Engineering an antibody Fv against a BON domain-containing protein

The target is a BON domain-containing protein from a Mycoplasmatota bacterium, and the sequence used here may be one domain of it.

Target sequence: MRVISKDLEVDVNYEDVSIVVDEGLIKDELRDDFGYVKIFKQLLYKIRGHNTRDYTVEAVSGHHVFLLGVYDTHELAVKARSEITEAFIDDKEIFYLK

The binder is an antibody Fv, a heavy-chain (HC) and a light-chain (LC) variable domain, with residues numbered sequentially along each chain.

Starting design: VH: QVQLQQSGPGLVKPSQTLSLTCAISGDSISGSRLFWNWIRQSPSRGLEWLGRISLYYSGVNDYALSVKSRITINPDTSKNQFSLQLNSVTPEDTAVYYCARILVFYNVPFSIWGQGTLVTVSS VL: DIQMTQSPSSLSASVGDRVTITCRASQTVNNYLAWYQQKPGKAPKLLIYAASSLQSGVPSRFSGSGSGTDFTLTISSLQPEDFATYYCQQDLSTITFGQGTKVEIK

Co-folded model of the target and the binder:
Amino acid sequence: MRVISKDLEVDVNYEDVSIVVDEGLIKDELRDDFGYVKIFKQLLYKIRGHNTRDYTVEAVSGHHVFLLGVYDTHELAVKARSEITEAFIDDKEIFYLK
Amino acid sequence: QVQLQQSGPGLVKPSQTLSLTCAISGDSISGSRLFWNWIRQSPSRGLEWLGRISLYYSGVNDYALSVKSRITINPDTSKNQFSLQLNSVTPEDTAVYYCARILVFYNVPFSIWGQGTLVTVSS
Amino acid sequence: DIQMTQSPSSLSASVGDRVTITCRASQTVNNYLAWYQQKPGKAPKLLIYAASSLQSGVPSRFSGSGSGTDFTLTISSLQPEDFATYYCQQDLSTITFGQGTKVEIK
């Protein structure tokens, strides 16, 4: 099943990734190794424009992390994660994060 | 400031187990989005990645095919450390061994390396 | 595993020269390619990530280009402190390194 990110820029195979909910991409006490924080903020501003707290749904393959969606609350992120699982159980060919 | 401090014996006899420890300061081994790695370097083979673990992500632990049958990487959360064990060593396992934190965030690798440990395998 | 082949294995150049190092992957690694600098007795230092992005604190004379299988590291004006060995590294699925390029300054 293809899983398409909220910004339509990421397309992953459900069977090839682990899908996780995460918190604190902005609050993660900002691991400032090698400009990491700057790149991350630019990505978030591209998707949301502005936010004060983020919860993410991410696809993980090996040690690569792909951002699927950004949500205002943990509950919304968990709901989005569950909808991906439900789409796979329902034998969908493609799922678009909302 | 994050630092990785390596420890372990610099001399190991053939057929024995090479064992090294990497102590982490300024970060948590269980921290979000972190991967903990061992890499070695020899004059003949250059830089070789050996394996990785994560305590944050599940199902992402992996080892290089060349050592997969002989290698173990174990976390110790109580000591904020992780270890390398390489069984049945030969002189070809002589190398400088590095631990590394690789922070892969949206395909941007960040690397912090230990100081390196020369391990010589000889009788 | 994806094999990474660097060219040349070594080179000598003068201060101020433009230095170009190439890296070829045995199959596509997209843009999952990094360049490292290593000086004797020290761990490698990240210079370039995602094929062309300059790491923070790295001088702007370093640049990377390429995608897929063919990649280039360029030093636009070689400095005395750039004497080192340079490695490419892919991380598409596992991690593999090129064999290194030793840059010697005349």

The site is a mixed surface of strands, helices and loops. Asp22, Glu23 and Glu58 give it negative charge, while Arg31 adds a positive one. Greasy and aromatic residues, among them Tyr36, Ile39, Phe40, Val60, Val65 and Phe66, lie among them, and His63 and His64 sit side by side at a loop-strand junction. Every structure and every verdict on binding below is computed; nothing has been measured. The model does not place the starting design on the target with any certainty, so its contacts cannot be read. Each mutant is built on the best design so far.

The first mutant puts tyrosine in place of HC Leu34, in the first CDR, and aspartate in place of HC Ser111, late in the third. After these edits, the predicted affinity for the target is lower. Neither residue has a reliable placement before or after, so the contacts don't explain the drop, and the two edits can't be separated. The starting design stays the best.

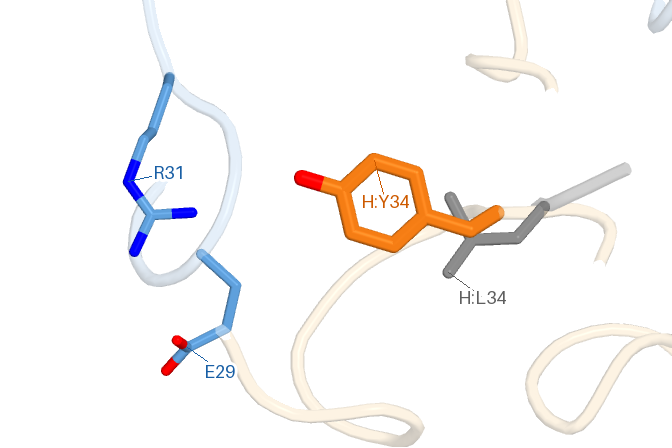
Tyrosine in place of HC Leu34, with the old side chain in gray, the new one in orange and target residues Glu29 and Arg31 in blue. Only one of the repeated predictions is pictured each time, with dashes for its possible hydrogen bonds; some don't hold up in repeat predictions, and the text doesn't count them.

The next mutant carries lysine in place of HC Tyr57, in the second CDR, and lysine in place of LC Tyr49, in the framework. Once both edits are introduced, the binder becomes a weaker one by prediction. Each swaps an aromatic ring for a flexible, positively charged chain. The interface is still unresolved, so which loss matters is unclear, and neither edit is kept.

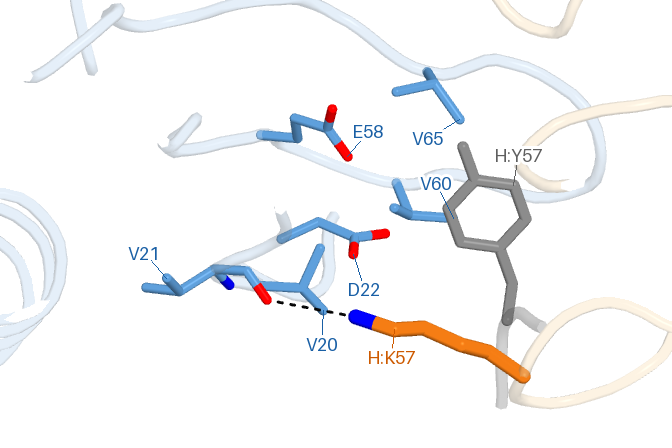
Lysine in place of HC Tyr57, near target residues Asp22, Glu58, Val60 and Val65.

Now arginine takes the place of HC Phe105, in the third CDR, and serine the place of LC Leu92, in the light chain's third CDR. Quick pass on the pair: it seems to hurt predicted binding. Both edits trade a hydrophobic side chain for a polar one, which may cost buried contact, but without a dependable pose that is only an inference. The starting design remains the reference.

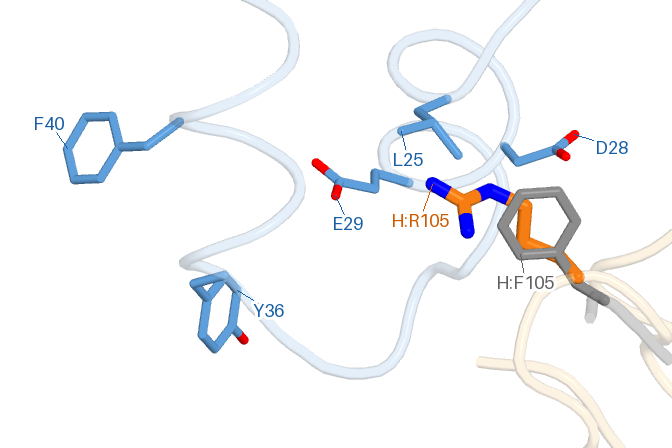
Arginine in place of HC Phe105, near target residues Leu25, Asp28, Tyr36 and Phe40.

A single edit follows: glutamate in place of HC Arg33, in the first CDR. With glutamate in place, predicted binding to the target is weaker than for the best design so far. The edit reverses the charge, and the site has several acids, so repulsion is a reasonable guess. No trustworthy contact exists on either side of the change to confirm it. Arg33 stays.

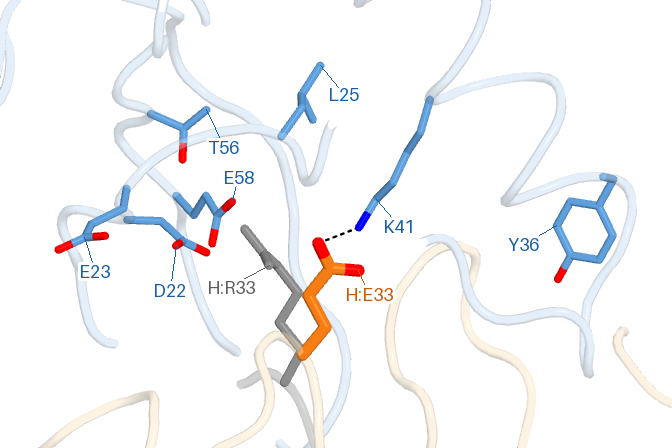
Glutamate in place of HC Arg33, near target residues Asp22, Glu23 and Glu58.

The following mutant has glutamine in place of HC Leu103, in the third CDR, and leucine in place of LC Tyr32, in the light chain's first CDR. After these edits, the affinity for the target is expected to be lower. One removes a greasy side chain and the other an aromatic ring, but the model shows no firm contact for either residue, so the blame can't be divided. Both are dropped.

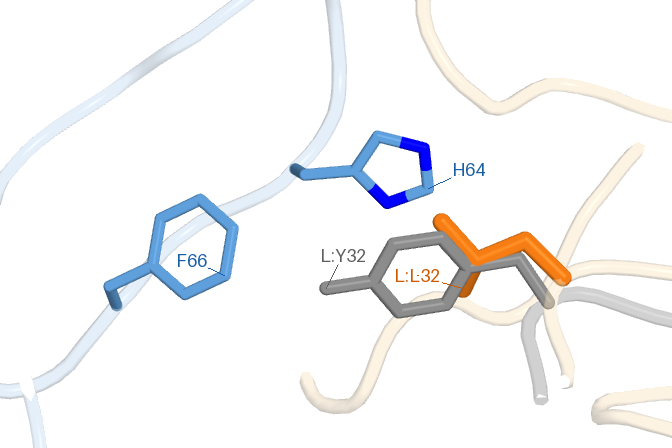
Leucine in place of LC Tyr32, near target residues His64 and Phe66.

HC Leu34 is edited again, this time alone, with serine in its place. Once serine is introduced, the binder becomes a weaker binder, as modelled. Serine is smaller and more polar than leucine, while the tyrosine tried earlier is larger. Perhaps the position suits a medium-sized greasy side chain, though the contacts offer no support either way. Leu34 is retained.

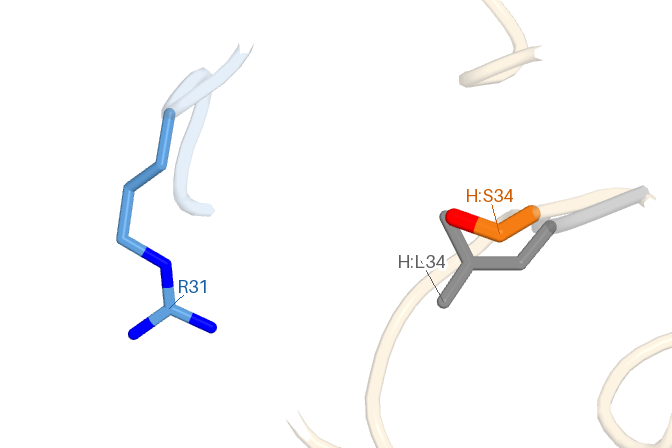
Serine in place of HC Leu34, near target residue Arg31.

Two arginines come next, in place of HC Leu103 and HC Phe105, both in the third CDR. Quick pass on the double edit: it seems to hurt binding, according to the prediction. Two hydrophobic side chains become two positive charges in one loop, which could cost greasy contact. The pose is too uncertain to show which matters more, and the loop reverts to its starting sequence.

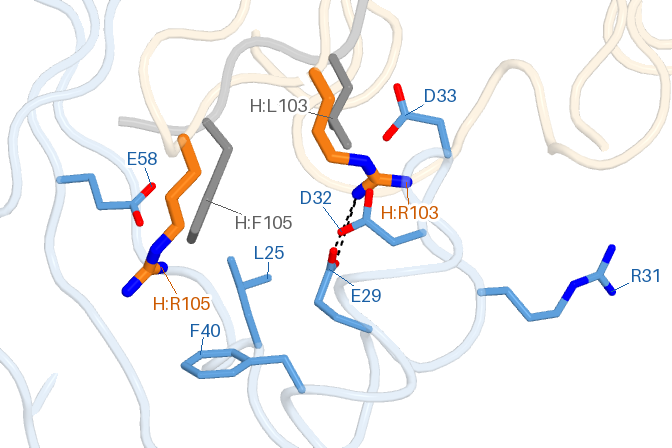
Arginine in place of HC Leu103 and HC Phe105, near target residues Arg31, Asp33, Phe40 and Glu58.

The first CDR then takes tryptophan in place of HC Arg33 and threonine in place of HC Phe35. With both edits in place, predicted binding is weaker than for the best design so far. Like the earlier glutamate, tryptophan removes the positive charge at position 33, which may matter beside an acidic patch. The loss of the Phe35 ring is a second possible cause, and no reliable contact separates them.

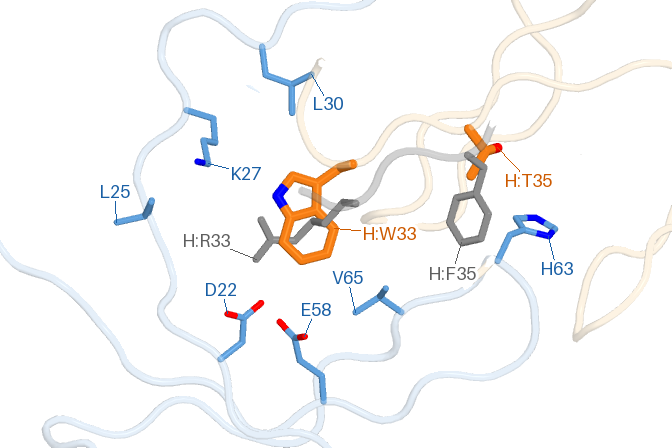
Tryptophan in place of HC Arg33 and threonine in place of HC Phe35, near target residues Asp22, Glu58, His63 and Val65.

In the light chain's third CDR, serine now replaces LC Asp91. After this edit, the affinity for the target is predicted to be higher. Asp91 has no dependable placement beforehand; Ser91 does, and its backbone hydrogen-bonds to the target's His64. A small, uncharged side chain may simply be easier to seat here. The edit is carried forward, and this mutant becomes the best design so far.

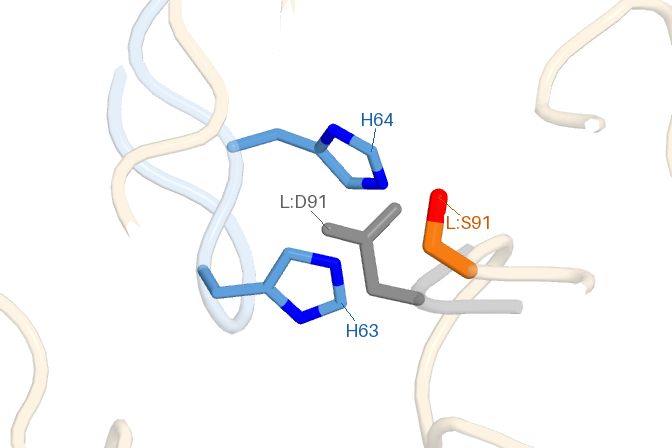
Serine in place of LC Asp91, near target residues His63 and His64.

On that design, leucine replaces LC Tyr32 and arginine replaces the new LC Ser91. Once the two edits are introduced, the binder becomes a far weaker binder by prediction. Beforehand, Tyr32 packs against the target's His64 and Phe66, and the backbone of Ser91 bonds to His64. Afterwards neither residue is placed with confidence. Leucine lacks the aromatic ring and arginine is bulky and charged, but the pair was changed together, so the fault can't be assigned. Both edits are discarded.

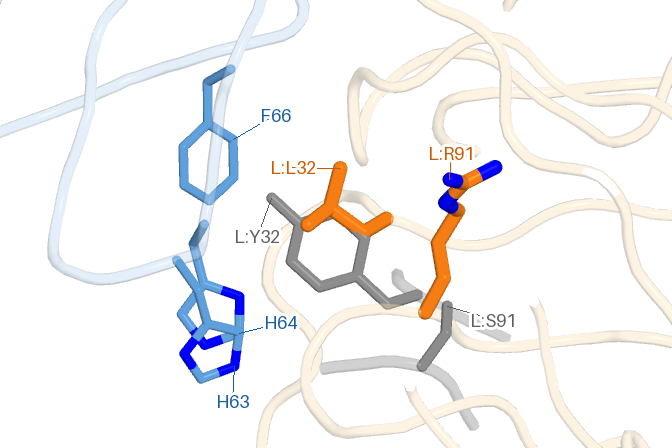
Leucine in place of LC Tyr32 and arginine in place of LC Ser91, near target residues His63, His64 and Phe66.

Back in the heavy chain's third CDR, isoleucine replaces HC Arg101 and threonine replaces HC Val104. Quick pass on the pair: it seems to help predicted binding, and by a large margin. Arg101 sits close to the target's Arg31, a like charge, and Ile101 makes no steady contact, so relief of repulsion is a likely part of the gain. Thr104 keeps Val104's packing on His64 and its backbone pairing with Val65, and adds backbone pairing with His63. The pose also shifts: HC Trp49 now packs on His63, HC Tyr57 hydrogen-bonds to Glu58 and the backbone of HC Ile102 bonds to His63, while HC Ser32 loses its bond to Asp22. The two edits' shares remain unknown. Both are carried forward in the new best design so far.

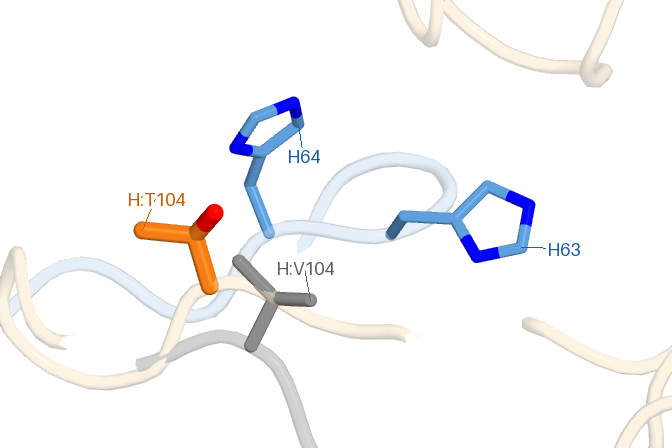
Threonine in place of HC Val104, near target residues His63 and His64.

Asparagine next replaces HC Tyr57. With this edit in place, predicted binding is far weaker than for the best design so far. Tyr57 hydrogen-bonds to Glu58 and packs on Val60 and Val65; Asn57 holds no steady contact. Asparagine is probably too small and polar to replace the ring. HC Arg33 also loses its bond to the backbone of Glu23, HC Phe35 its packing on Val65 and HC Ile102 its bond to His63. A new bond from HC Asn37 to His63 doesn't make up for this. Tyr57 stays.

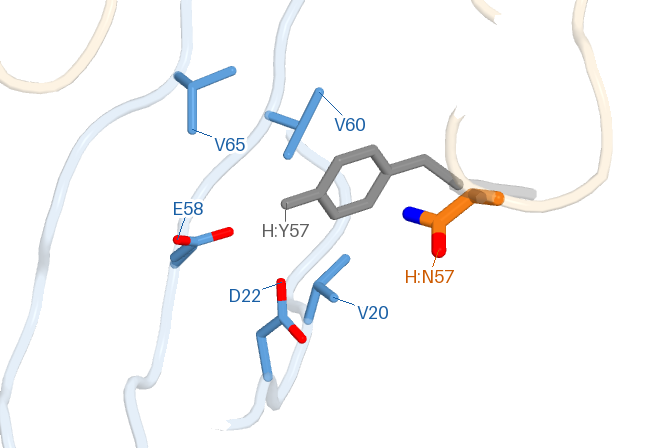
Asparagine in place of HC Tyr57, near target residues Asp22, Glu58, Val60 and Val65.

The next mutant puts lysine in place of HC Tyr57 and leucine in place of LC Ser91. After these edits, the affinity for the target is predicted to be far lower. Lys57 gains a salt bridge with Asp22 and a hydrogen bond to the backbone of Val21, but gives up Tyr57's contacts with Glu58, Val60 and Val65. Leu91 still packs on His63 and now on His64, yet loses Ser91's hydrogen bonds to His64. The pose shifts, and HC Arg33 and Phe35 lose contacts with Glu23 and Val65. The new charge pairing evidently doesn't compensate, though neither edit can be blamed alone. Neither is kept.

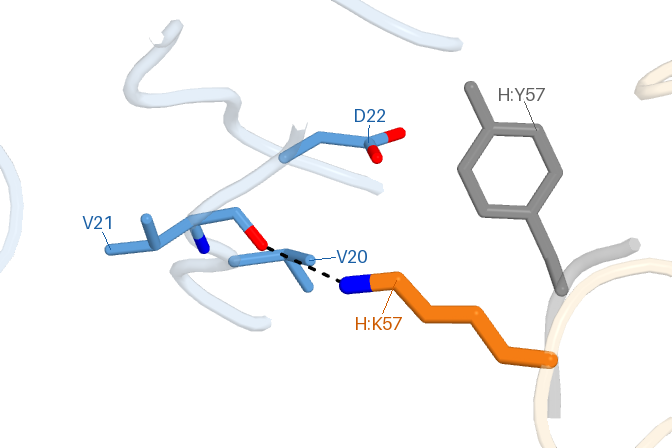
Lysine in place of HC Tyr57, with the old binder laid onto the new pose, near target residues Val20, Val21 and Asp22.

Arginine in place of HC Phe105 returns, now by itself. Once it is introduced, the binder becomes a far weaker binder in the prediction. Phe105 packs on Phe40 and Val65. Arg105 keeps Val65, adds packing and a hydrogen bond to Tyr36 and forms a salt bridge with Glu58, but loses Phe40. The pose shifts, and HC Trp49 and Ile102 lose their contacts with His63. The new polar contacts seem not to repay the lost hydrophobic ones, and Phe105 is kept.

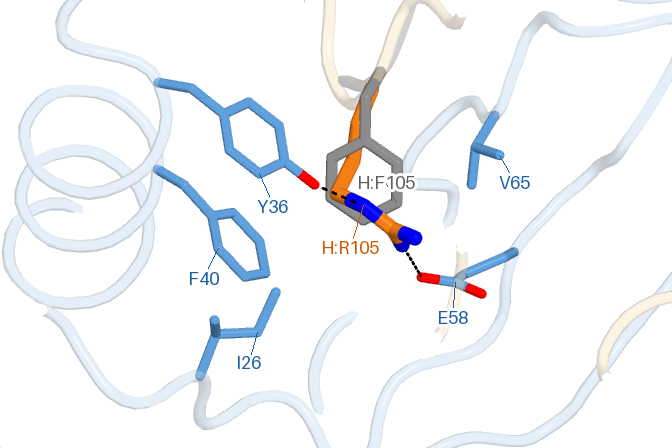
Arginine in place of HC Phe105, near target residues Tyr36, Phe40, Glu58 and Val65.

Another mutant pairs asparagine in place of HC Phe105 with isoleucine in place of LC Ser93, in the light chain's third CDR. Quick pass on the pair: it seems to hurt predicted binding badly. Phe105 packs on Phe40 and Val65 beforehand, whereas Ser93 makes only marginal contact with Gly62 and His63. Afterwards neither has a reliable placement. Losing the ring is the likelier cause, but the edits aren't separated, and both are rejected.

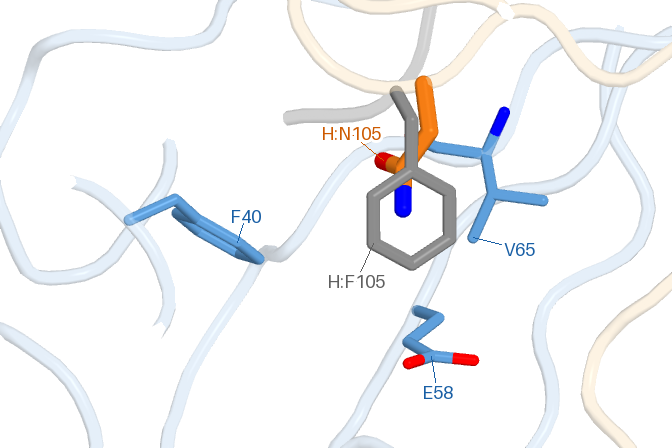
Asparagine in place of HC Phe105, near target residues Phe40, Glu58 and Val65.

The overall best is therefore the mutant carrying LC Asp91 to serine, HC Arg101 to isoleucine and HC Val104 to threonine. It is predicted to bind far better than the starting design, with moderate confidence in its interface.

Final design: VH: QVQLQQSGPGLVKPSQTLSLTCAISGDSISGSRLFWNWIRQSPSRGLEWLGRISLYYSGVNDYALSVKSRITINPDTSKNQFSLQLNSVTPEDTAVYYCAIILTFYNVPFSIWGQGTLVTVSS VL: DIQMTQSPSSLSASVGDRVTITCRASQTVNNYLAWYQQKPGKAPKLLIYAASSLQSGVPSRFSGSGSGTDFTLTISSLQPEDFATYYCQQSLSTITFGQGTKVEIK

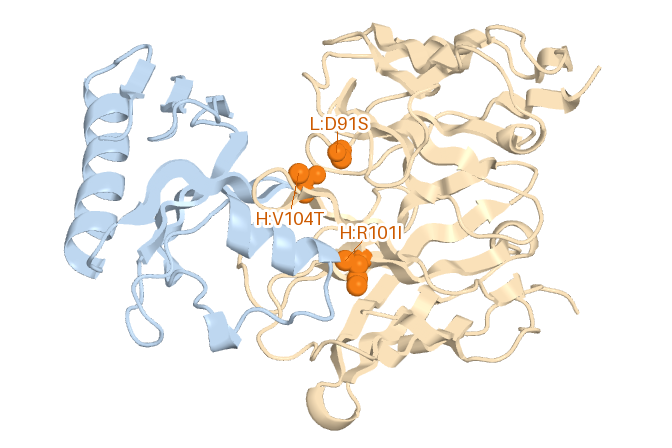
The whole final complex, with the target in pale blue, the binder in pale orange and the side chains that differ from the start as orange spheres.

What the predictions favor on this target is an aromatic, mostly heavy-chain interface with one well-placed positive charge. HC 105 wants phenylalanine against Phe40 and Val65: arginine fails there even alone, and asparagine fails alongside a second edit. HC 57 wants tyrosine, which both bonds to Glu58 and packs on Val60 and Val65; asparagine alone loses this, and lysine does poorly in both pairings tried. HC 33 favors arginine, which in the final model bridges Asp22 and Glu58; glutamate alone is worse, and tryptophan is worse in company with another edit. HC 34 does best as leucine, for reasons the contacts don't show.

In the light chain, position 91 favors a small, uncharged serine beside His63 and His64. Aspartate is worse, while arginine and leucine were only tried with other edits. Tyr32 looks worth keeping for its packing on His64 and Phe66, though its replacement was never tested alone. Near Arg31, avoid another positive charge, with the caution that the isoleucine at HC 101 arrived together with the threonine at HC 104. Above all, a new salt bridge is a poor trade here if it costs an aromatic contact in the center of the site.